# Fitting an antibody to UPF0102 protein FD169_7

The site on UPF0102 protein FD169_7, from Bacillota, posed a mixed chemical problem. Hydrophobic side chains from a helix and a strand lay beside charged groups and exposed loop backbone. A binder had to cover the greasy surface while giving the polar groups partners to replace the water it displaced.

Target sequence: MNKQALGQRGEVLACDYLRSTGHHIVCTNYRTRRGEIDIIAIKDGVLTFVEVKYRTDLELGHPAEAITKSKLSKFRITVLEYLQQKEIPAFSDMKFDAITILEYPGQPPQLELFEHILGP

Starting antibody Fv: VH: EVQLQQSGAELVRPGASVKLSCTASGFDIIDYSMHWVKQRPEQGLEWIGRIIPFFGLTRYAPKFQDKATITADTSSNTAYLQLSSLTSEDTAVYYCTRSNATKGGAMDYWGQGTTLTVSS VL: DIQMTQTTSSLSASLGDRVTISCRASQDIKNAVNWYQQKPDGTVKLLIYYTSRLHSGVPSRFSGSGSGTDYSLTISNLEQEDIATYFCQQSLGGVFTFGGGTKLEIK

In silico complex, binder last:
Amino acid sequence: MNKQALGQRGEVLACDYLRSTGHHIVCTNYRTRRGEIDIIAIKDGVLTFVEVKYRTDLELGHPAEAITKSKLSKFRITVLEYLQQKEIPAFSDMKFDAITILEYPGQPPQLELFEHILGP
Amino acid sequence: EVQLQQSGAELVRPGASVKLSCTASGFDIIDYSMHWVKQRPEQGLEWIGRIIPFFGLTRYAPKFQDKATITADTSSNTAYLQLSSLTSEDTAVYYCTRSNATKGGAMDYWGQGTTLTVSS
Amino acid sequence: DIQMTQTTSSLSASLGDRVTISCRASQDIKNAVNWYQQKPDGTVKLLIYYTSRLHSGVPSRFSGSGSGTDYSLTISNLEQEDIATYFCQQSLGGVFTFGGGTKLEIK
């Protein structure tokens, strides 16, 4: 299966899940020279930055378990660059979530939300 | 155990500045938003503002924009409120509190309060 | 700024009563309402967040409801420890405001 097609499918599934739980999708695939953010959404005044992980086999472990200092620094910078844009939604707080998607052949996709996983 | 320990009572003269502190234990302030709330004697609660320490981002209520400065020192796990050009209207109890983004920005733990008296 | 109004500034009730405290916003706040209890000694605790979600450790006799501009906190089976002042607070848009508070007393 094409890696780009899996990434696009994963993002579509994640956006649909977020909308079903009351989120408004602000943008997807936000990129700068310093990094990227898969989904930016808002719900209840909370600006949520989401990483999507599409899995076609069984993977174990919390999505945040292998966060390096370098990855955290790039993420922080990328978020700060996003916040400098003129047309961002008003928000009271921010959180960082992950969505994992596990899809077996012949079964509906299984999504799991991990809230507030990237504490600084 | 989550605790917010605020600095002791202050007696200051009009025109002076004061810096109040709030030291957290049981959590790291870099993972949360830190808020300050004012309560004058026999009156209600007024939100002053908050800092998101991970990003260094502040927001203030309009009436405190030129009165208050909120900072954080993540290495000492301490948030600060500086109040300038003190007048009798600044005599109040000042609360430090944190908010949890998974709870829509609700302030889930509060410090004990610091009494500030501005007297000539 | 979004104004939050608690028109009842004080309220007396008997032990075991059901008490409702109202809060009105100056505009639709899309359920972004939190409720706090301040005891006479000054201690402040979160009770309810996002209109109706009970904060951990809060007794189930506390409940919240509402939508749009009109919100309420209900205390069923009032107990002596519920003597406090209750504040609503809106969290829409990043500038928070509190209602004026409702002081609850036991007859």
């Amino acid at each position: 299966m094409n890696k780009q097609a899996l990434g696009q499918r994963g993002e579509v599934l994640a956006c649909d899940y977020l909308r079903s739980t009351g989120h408004h999708i602000v943008c997807t695939n936000y990129r700068t020279r310093r990094g990227e953010i898969d989904i930016i959404a808002i719900k209840d005044g909370v600006l949520t930055f989401v990483e999507v992980k599409y899995r076609t086999d069984l993977e174990l472990g919390h999505p945040a378990e292998a966060i390096t200092k370098s990855k955290l620094s790039k993420f922080r910078i990328t978020v700060l660059e996003y916040l400098q844009q003129k047309e961002i939604p008003a928000f009271s707080d921010m959180k960082f979530d992950a969505i994992t998607i596990l899809e077996y052949p012949g079964q509906p996709p299984q999504l799991e939300l991990f809230e507030h996983i990237l504490g600084p | 155990e989550v605790q917010l320990q605020q600095s002791g009572a202050e007696l200051v003269r009009p025109g002076a500045s004061v810096k109040l502190s709030c030291t957290a234990s049981g959590f790291d302030i870099i993972d949360y938003s830190m808020h300050w709330v004012k309560q004058r004697p026999e009156q209600g609660l007024e939100w002053i503002g908050r800092i998101i320490p991970f990003f260094g981002l502040t927001r203030y209520a309009p009436k405190f924009q030129d009165k208050a400065t909120i900072t954080a020192d993540t290495s000492s796990n301490t948030a600060y409120l500086q109040l300038s050009s003190l007048t009798s209207e600044d005599t109040a109890v000042y609360y430090c509190t944190r908010s949890n983004a998974t709870k829509g920005g609700a302030m889930d733990y509060w410090g004990q309060g610091t009494t500030l008296t501005v007297s000539s | 700024d979004i104004q939050m109004t608690q028109t009842t500034s004080s309220l007396s009730a008997s032990l075991g009563d059901r008490v409702t405290i109202s809060c009105r916003a100056s505009q639709d706040i899309k359920n972004a309402v939190n409720w706090y209890q301040q005891k006479p000694d000054g201690t402040v605790k979160l009770l309810i967040y996002y209109t109706s979600r009970l904060h951990s450790g809060v007794p189930s006799r506390f409940s919240g409801s509402g939508s749009g501009t009109d919100y309420s906190l209900t205390i069923s089976n009032l107990e002596q420890e519920d003597i406090a002042t209750y504040f609503c607070q809106q969290s829409l848009g990043g500038v928070f405001t509190f209602g004026g508070g409702t002081k609850l007393e036991i007859k």

HC and LC mark the antibody's heavy and light chains, and residues with neither label belong to the target. Numbering runs sequentially along each chain rather than following an antibody scheme. All structures and binding effects here were predicted by computer, not measured in a laboratory.

In the starting model, HC Phe54 and HC Phe55 lay against the target helix around Arg76, HC Ser33 and HC Ser99 hydrogen-bonded to Asp93, and LC Tyr50 bonded to Asp44. A script chose the mutations, and each trial was compared with the parent sequence, meaning the best design up to that point.

## Trial 1: HC D31N

HC D31N, in CDR-H1, raised predicted affinity and was kept. The aspartate had bonded to target His116 through its backbone and rested against Gly119 and Pro120. Asparagine hydrogen-bonded to the backbones of His116 and Leu118 and packed against both residues. An amide can donate hydrogen bonds as well as accept them, which probably suited this exposed backbone better than a carboxylate did.

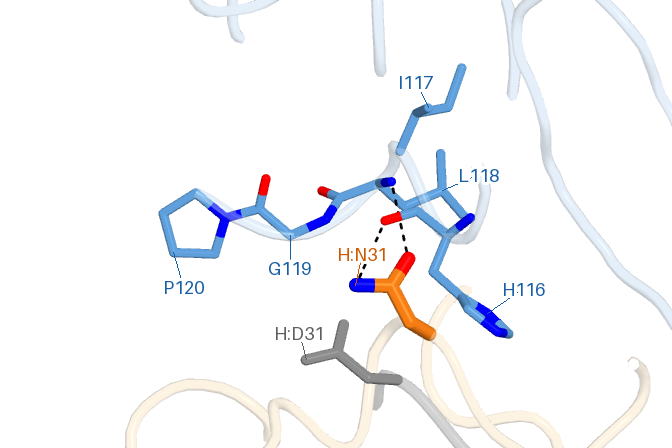
HC D31N beside target His116 to Pro120, with the old side chain gray, the new one orange and the target residues blue. Only one of the repeated predictions is pictured each time, with dashes for its possible hydrogen bonds; a bond that most other predictions lack is treated as absent in the text.

## Trial 2: HC G104L + G105I

With HC G104L + G105I, the design was predicted to bind far more weakly, and the pair was dropped. These CDR-H3 glycines had skimmed target Asp44, Val46, Ser92 and Asp93. The variant could not be placed reliably, so crowding or lost loop flexibility remained only possible explanations.

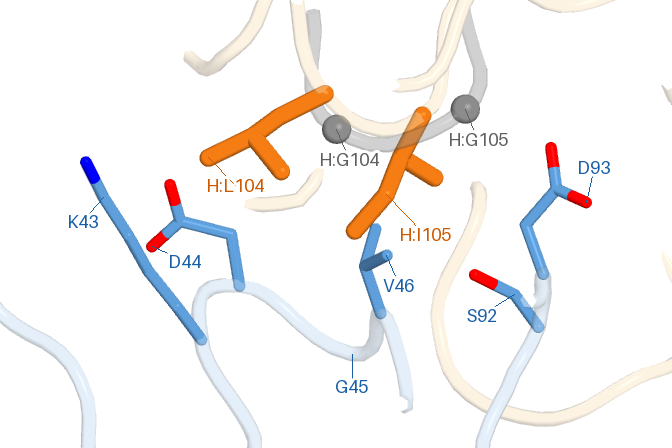
HC G104L + G105I laid onto the earlier pose, near target Asp44, Val46, Ser92 and Asp93.

## Trial 3: HC F55N + L57Y + LC F96Y

HC F55N + L57Y + LC F96Y lowered predicted affinity sharply and was discarded. HC Phe55 had covered target Arg76, Val79, Leu80, Met94 and Phe96, while HC Leu57 touched Leu80 and LC Phe96 touched Ser92. No dependable pose emerged. Replacing a ring with a small amide on a hydrophobic patch was a likely cost, although that mutation was never tested alone.

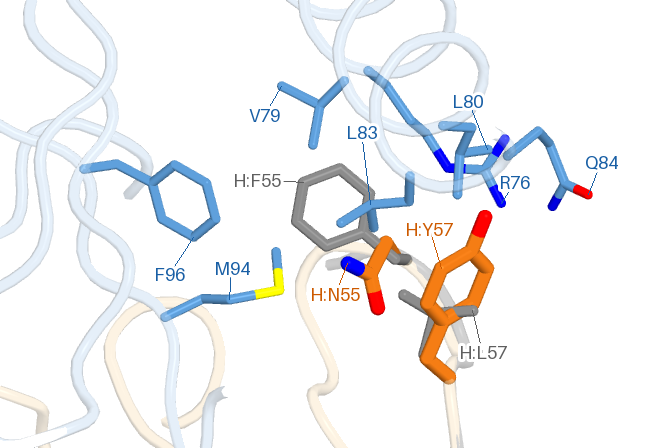
HC F55N + L57Y laid onto the earlier pose, near target Arg76, Val79, Leu80 and Met94.

## Trial 4: HC M107L + LC H55N

HC M107L + LC H55N was expected to help, and both mutations entered the parent sequence. Neither position, in CDR-H3 and CDR-L2 respectively, made steady contact with the target before or after, so the contacts did not explain the gain.

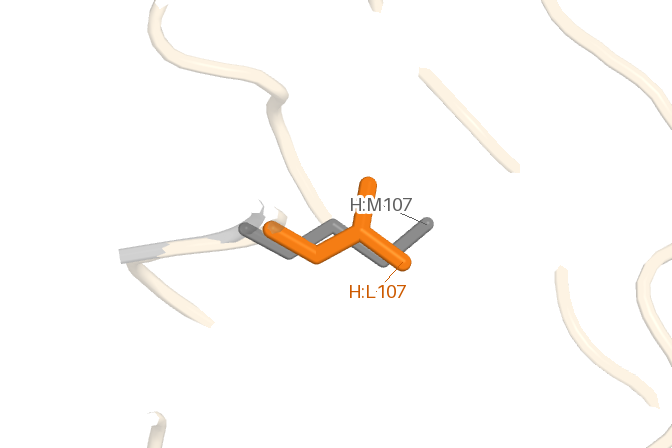
HC M107L, with no target residue close enough to be drawn.

## Trial 5: LC G94N

The predicted effect of LC G94N was negative, so glycine stayed. Its CDR-L3 backbone had hydrogen-bonded to the backbone of target Phe91, whereas asparagine only grazed Ala90 and Phe91. Glycine may have allowed a loop shape that asparagine disfavored. A new bond from HC Arg59 to the Phe91 backbone apparently did not compensate.

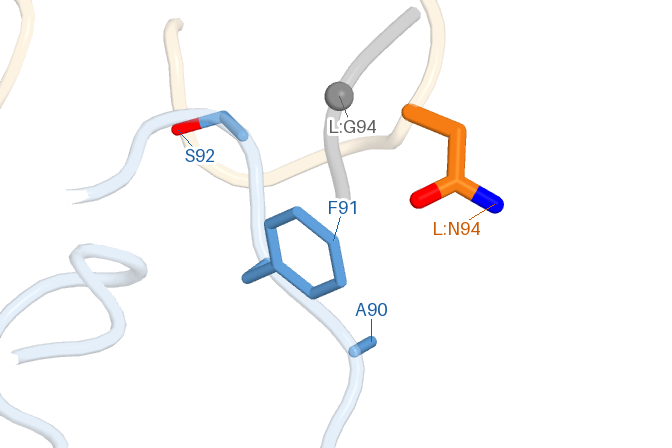
LC G94N beside target Ala90, Phe91 and Ser92.

## Trial 6: HC L57F + LC S91P

For HC L57F + LC S91P, predicted affinity was much lower, and neither was retained. The new CDR-H2 ring reached target Leu83 as well as Leu80. In CDR-L3, however, proline lost the serine's backbone bond to Ser92, and LC Phe96 stopped packing there. Proline restricts the backbone and lacks an amide hydrogen, so it may have disturbed the loop, but the two effects could not be separated.

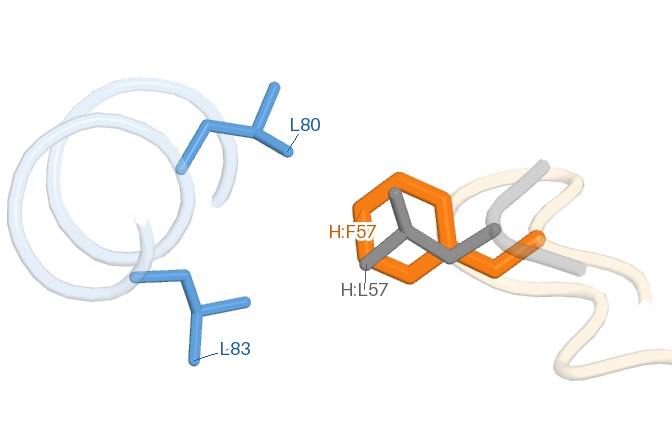
HC L57F beside target Leu80 and Leu83.

## Trial 7: HC I52F

The HC I52F variant was predicted to bind more tightly and became the parent sequence. Both side chains at this CDR-H2 position packed against target Met94. A broad aromatic face may have fitted the methionine better, enough to outweigh lost hydrogen bonds from HC Asn31 to Gly119 and from LC Tyr50 to Asp44.

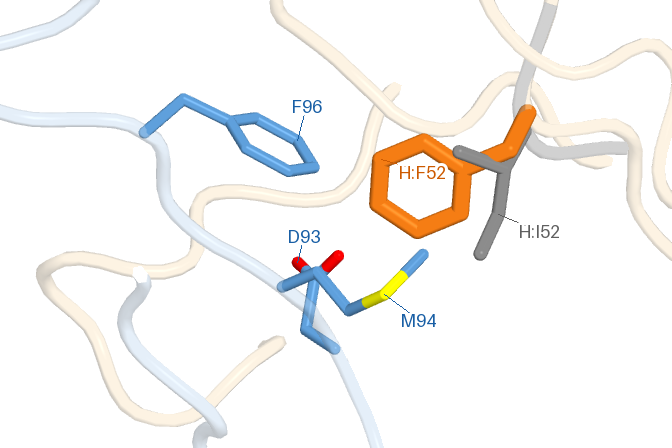
HC I52F beside target Asp93, Met94 and Phe96.

## Trial 8: HC F54Y + LC S91T

HC F54Y + LC S91T left predicted affinity about the same and was not adopted. Tyrosine kept the contacts with target Arg76 and Leu118 and added a hydrogen bond to the Leu72 backbone. Threonine, like the serine in this parent sequence, hardly met Ser92. The extra bond may only have repaid the cost of taking a hydroxyl out of water.

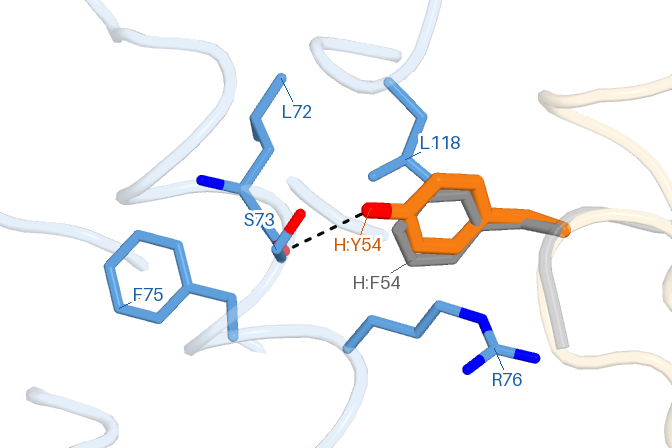
HC F54Y beside target Leu72, Arg76 and Leu118.

## Trial 9: HC A101F

HC A101F was expected to hurt badly, and alanine remained. The CDR-H3 residue kept its contacts with target Asp93 and Lys95 and now also reached His116, but HC Asn31 lost its bond to the Leu118 backbone. The ring may have crowded the segment that CDR-H1 held, so that added contact came at a neighbor's expense.

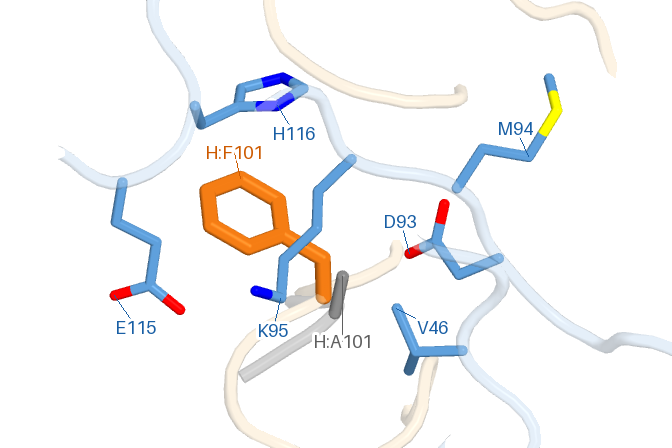
HC A101F beside target Asp93, Lys95 and His116.

## Trial 10: LC F96Y

Alone, LC F96Y had a roughly neutral predicted effect, leaving the parent sequence unchanged. Packing against target Ser92 faded and HC Gly104 lost its backbone bond there, while LC Tyr50 regained its bond to Asp44. These shifts may have cancelled out.

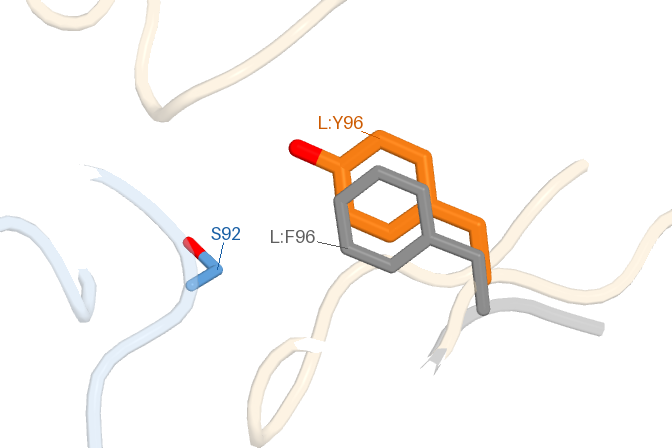
LC F96Y beside target Ser92.

## Trial 11: HC G104L

With HC G104L alone, predicted affinity fell, and the mutation was set aside. Leucine traded glycine's backbone bond to target Ser92 for packing against Asp44 and Val46. HC Thr102 gained contacts with Glu115 and His116, but LC Gly94 lost its bond to Phe91. The bulk perhaps shifted how neighboring loops sat on the target.

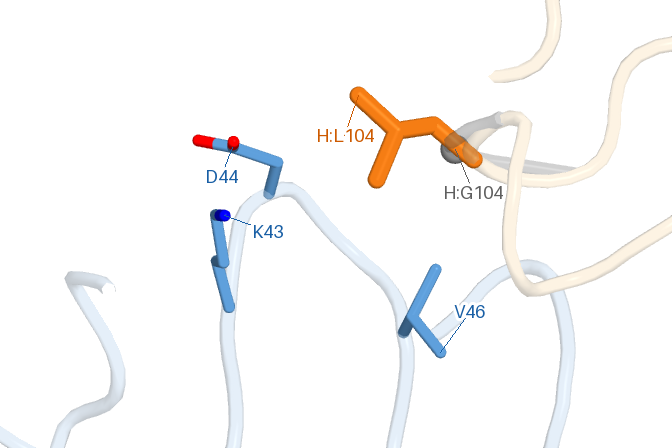
HC G104L beside target Lys43, Asp44 and Val46.

## Trial 12: HC F54M + G104K + LC G93I

HC F54M + G104K + LC G93I had a strongly negative predicted effect and was dropped. Methionine preserved the contacts with target Arg76 and Leu118, and isoleucine only brushed Ser92. Lysine formed a salt bridge with Asp44 but sat near the like-charged Lys43, while LC Arg53 lost its own bridge to Asp44. Backbone bonds from HC Phe55 and LC Gly94 also vanished. No single mutation could be blamed.

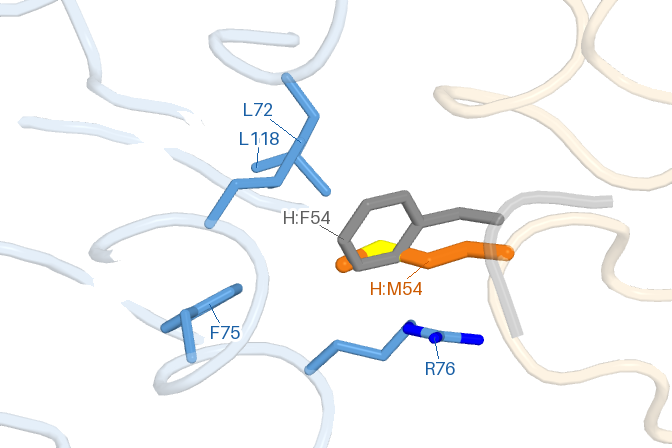
HC F54M beside target Leu72, Phe75, Arg76 and Leu118.

## Trial 13: HC N100R + LC Y50H

The HC N100R + LC Y50H variant was predicted to bind more weakly and was not kept. Arginine, like asparagine, scarcely reached target Asp93. Histidine maintained the packing against Asp44 and added a hydrogen bond. These local contacts did not explain the decline, although HC Asn31 again lost its bond to Leu118.

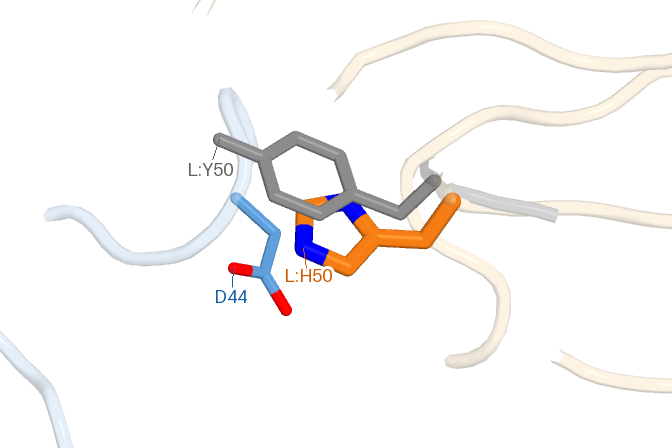
LC Y50H beside target Asp44.

## Trial 14: HC R50K

HC R50K made little difference to predicted affinity, so arginine stayed. It had lightly touched target Phe91, whereas lysine hydrogen-bonded to the Ser92 backbone. The CDR-H2 position kept its positive charge, and the new bond seemed to add little.

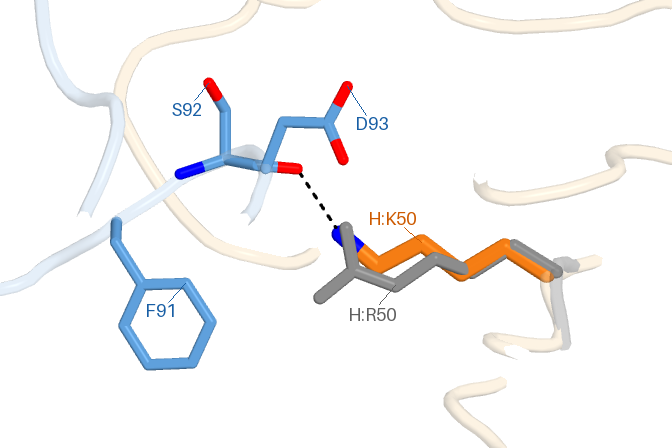
HC R50K beside target Phe91, Ser92 and Asp93.

## Trial 15: HC S99G + G104A + LC F96Y

With HC S99G + G104A + LC F96Y, predicted affinity rose, and all three were kept. HC Gly99 gave up the serine's bond to target Asp93. HC Ala104 lost the backbone bond to Ser92 and only skimmed Asp44, Val46 and Ser92, while LC Tyr96 eased away from Ser92. Meanwhile, HC Phe52 gained packing against Phe91. The loops may have settled into a better fit, but the local contacts did not account for the gain, and it belonged to the combination.

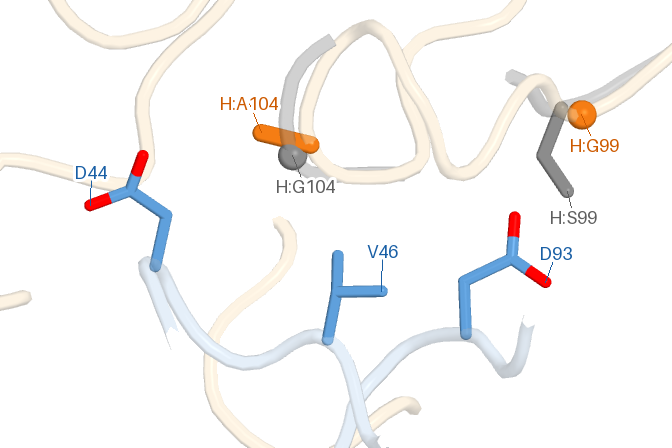
HC S99G + G104A beside target Asp44, Val46 and Asp93.

## The resulting design

The best design carried HC D31N + I52F + S99G + G104A + M107L and LC H55N + F96Y. It was predicted to bind far more tightly than the start, and its interface was modelled with confidence.

Final sequence: VH: EVQLQQSGAELVRPGASVKLSCTASGFDIINYSMHWVKQRPEQGLEWIGRIFPFFGLTRYAPKFQDKATITADTSSNTAYLQLSSLTSEDTAVYYCTRGNATKAGALDYWGQGTTLTVSS VL: DIQMTQTTSSLSASLGDRVTISCRASQDIKNAVNWYQQKPDGTVKLLIYYTSRLNSGVPSRFSGSGSGTDYSLTISNLEQEDIATYFCQQSLGGVYTFGGGTKLEIK

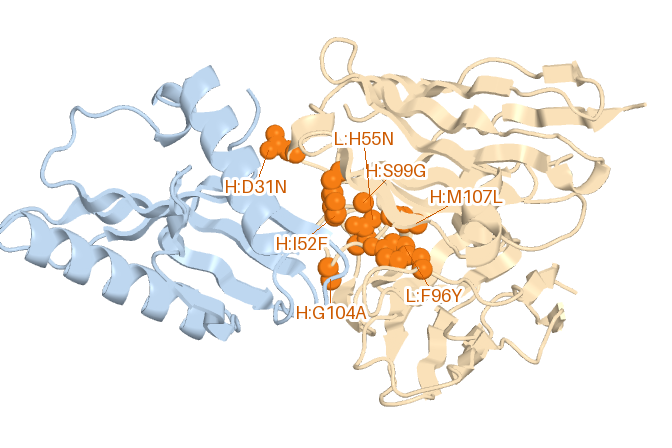
The whole final complex, with the target pale blue, the binder pale orange and side chains that differ from the start as orange spheres.

## What the predictions favored

The predictions favored an aromatic cluster in CDR-H2. HC Phe52 lay against target Phe91 and Met94, while HC Phe54 and HC Phe55, supported by HC Leu57, covered the helix from Leu72 to Leu80. Tyrosine appeared tolerable at HC position 54.

Polar partners surrounded that cluster. An amide at HC position 31 held the backbone of His116 and Leu118, HC Ser33 and the HC Ala101 backbone bonded to Asp93, and HC Thr102 bonded to Glu115 and His116. LC Tyr50 and the positively charged LC Arg53 met Asp44.

Small residues were favored at HC positions 101 and 104, and glycine at LC position 94. Larger side chains there were the clearest things to avoid. A small polar residue at HC position 55 and proline at LC position 91 were also suspect, though tested only in combinations. Extra contacts did not reliably raise predicted affinity, especially when existing backbone hydrogen bonds were lost elsewhere.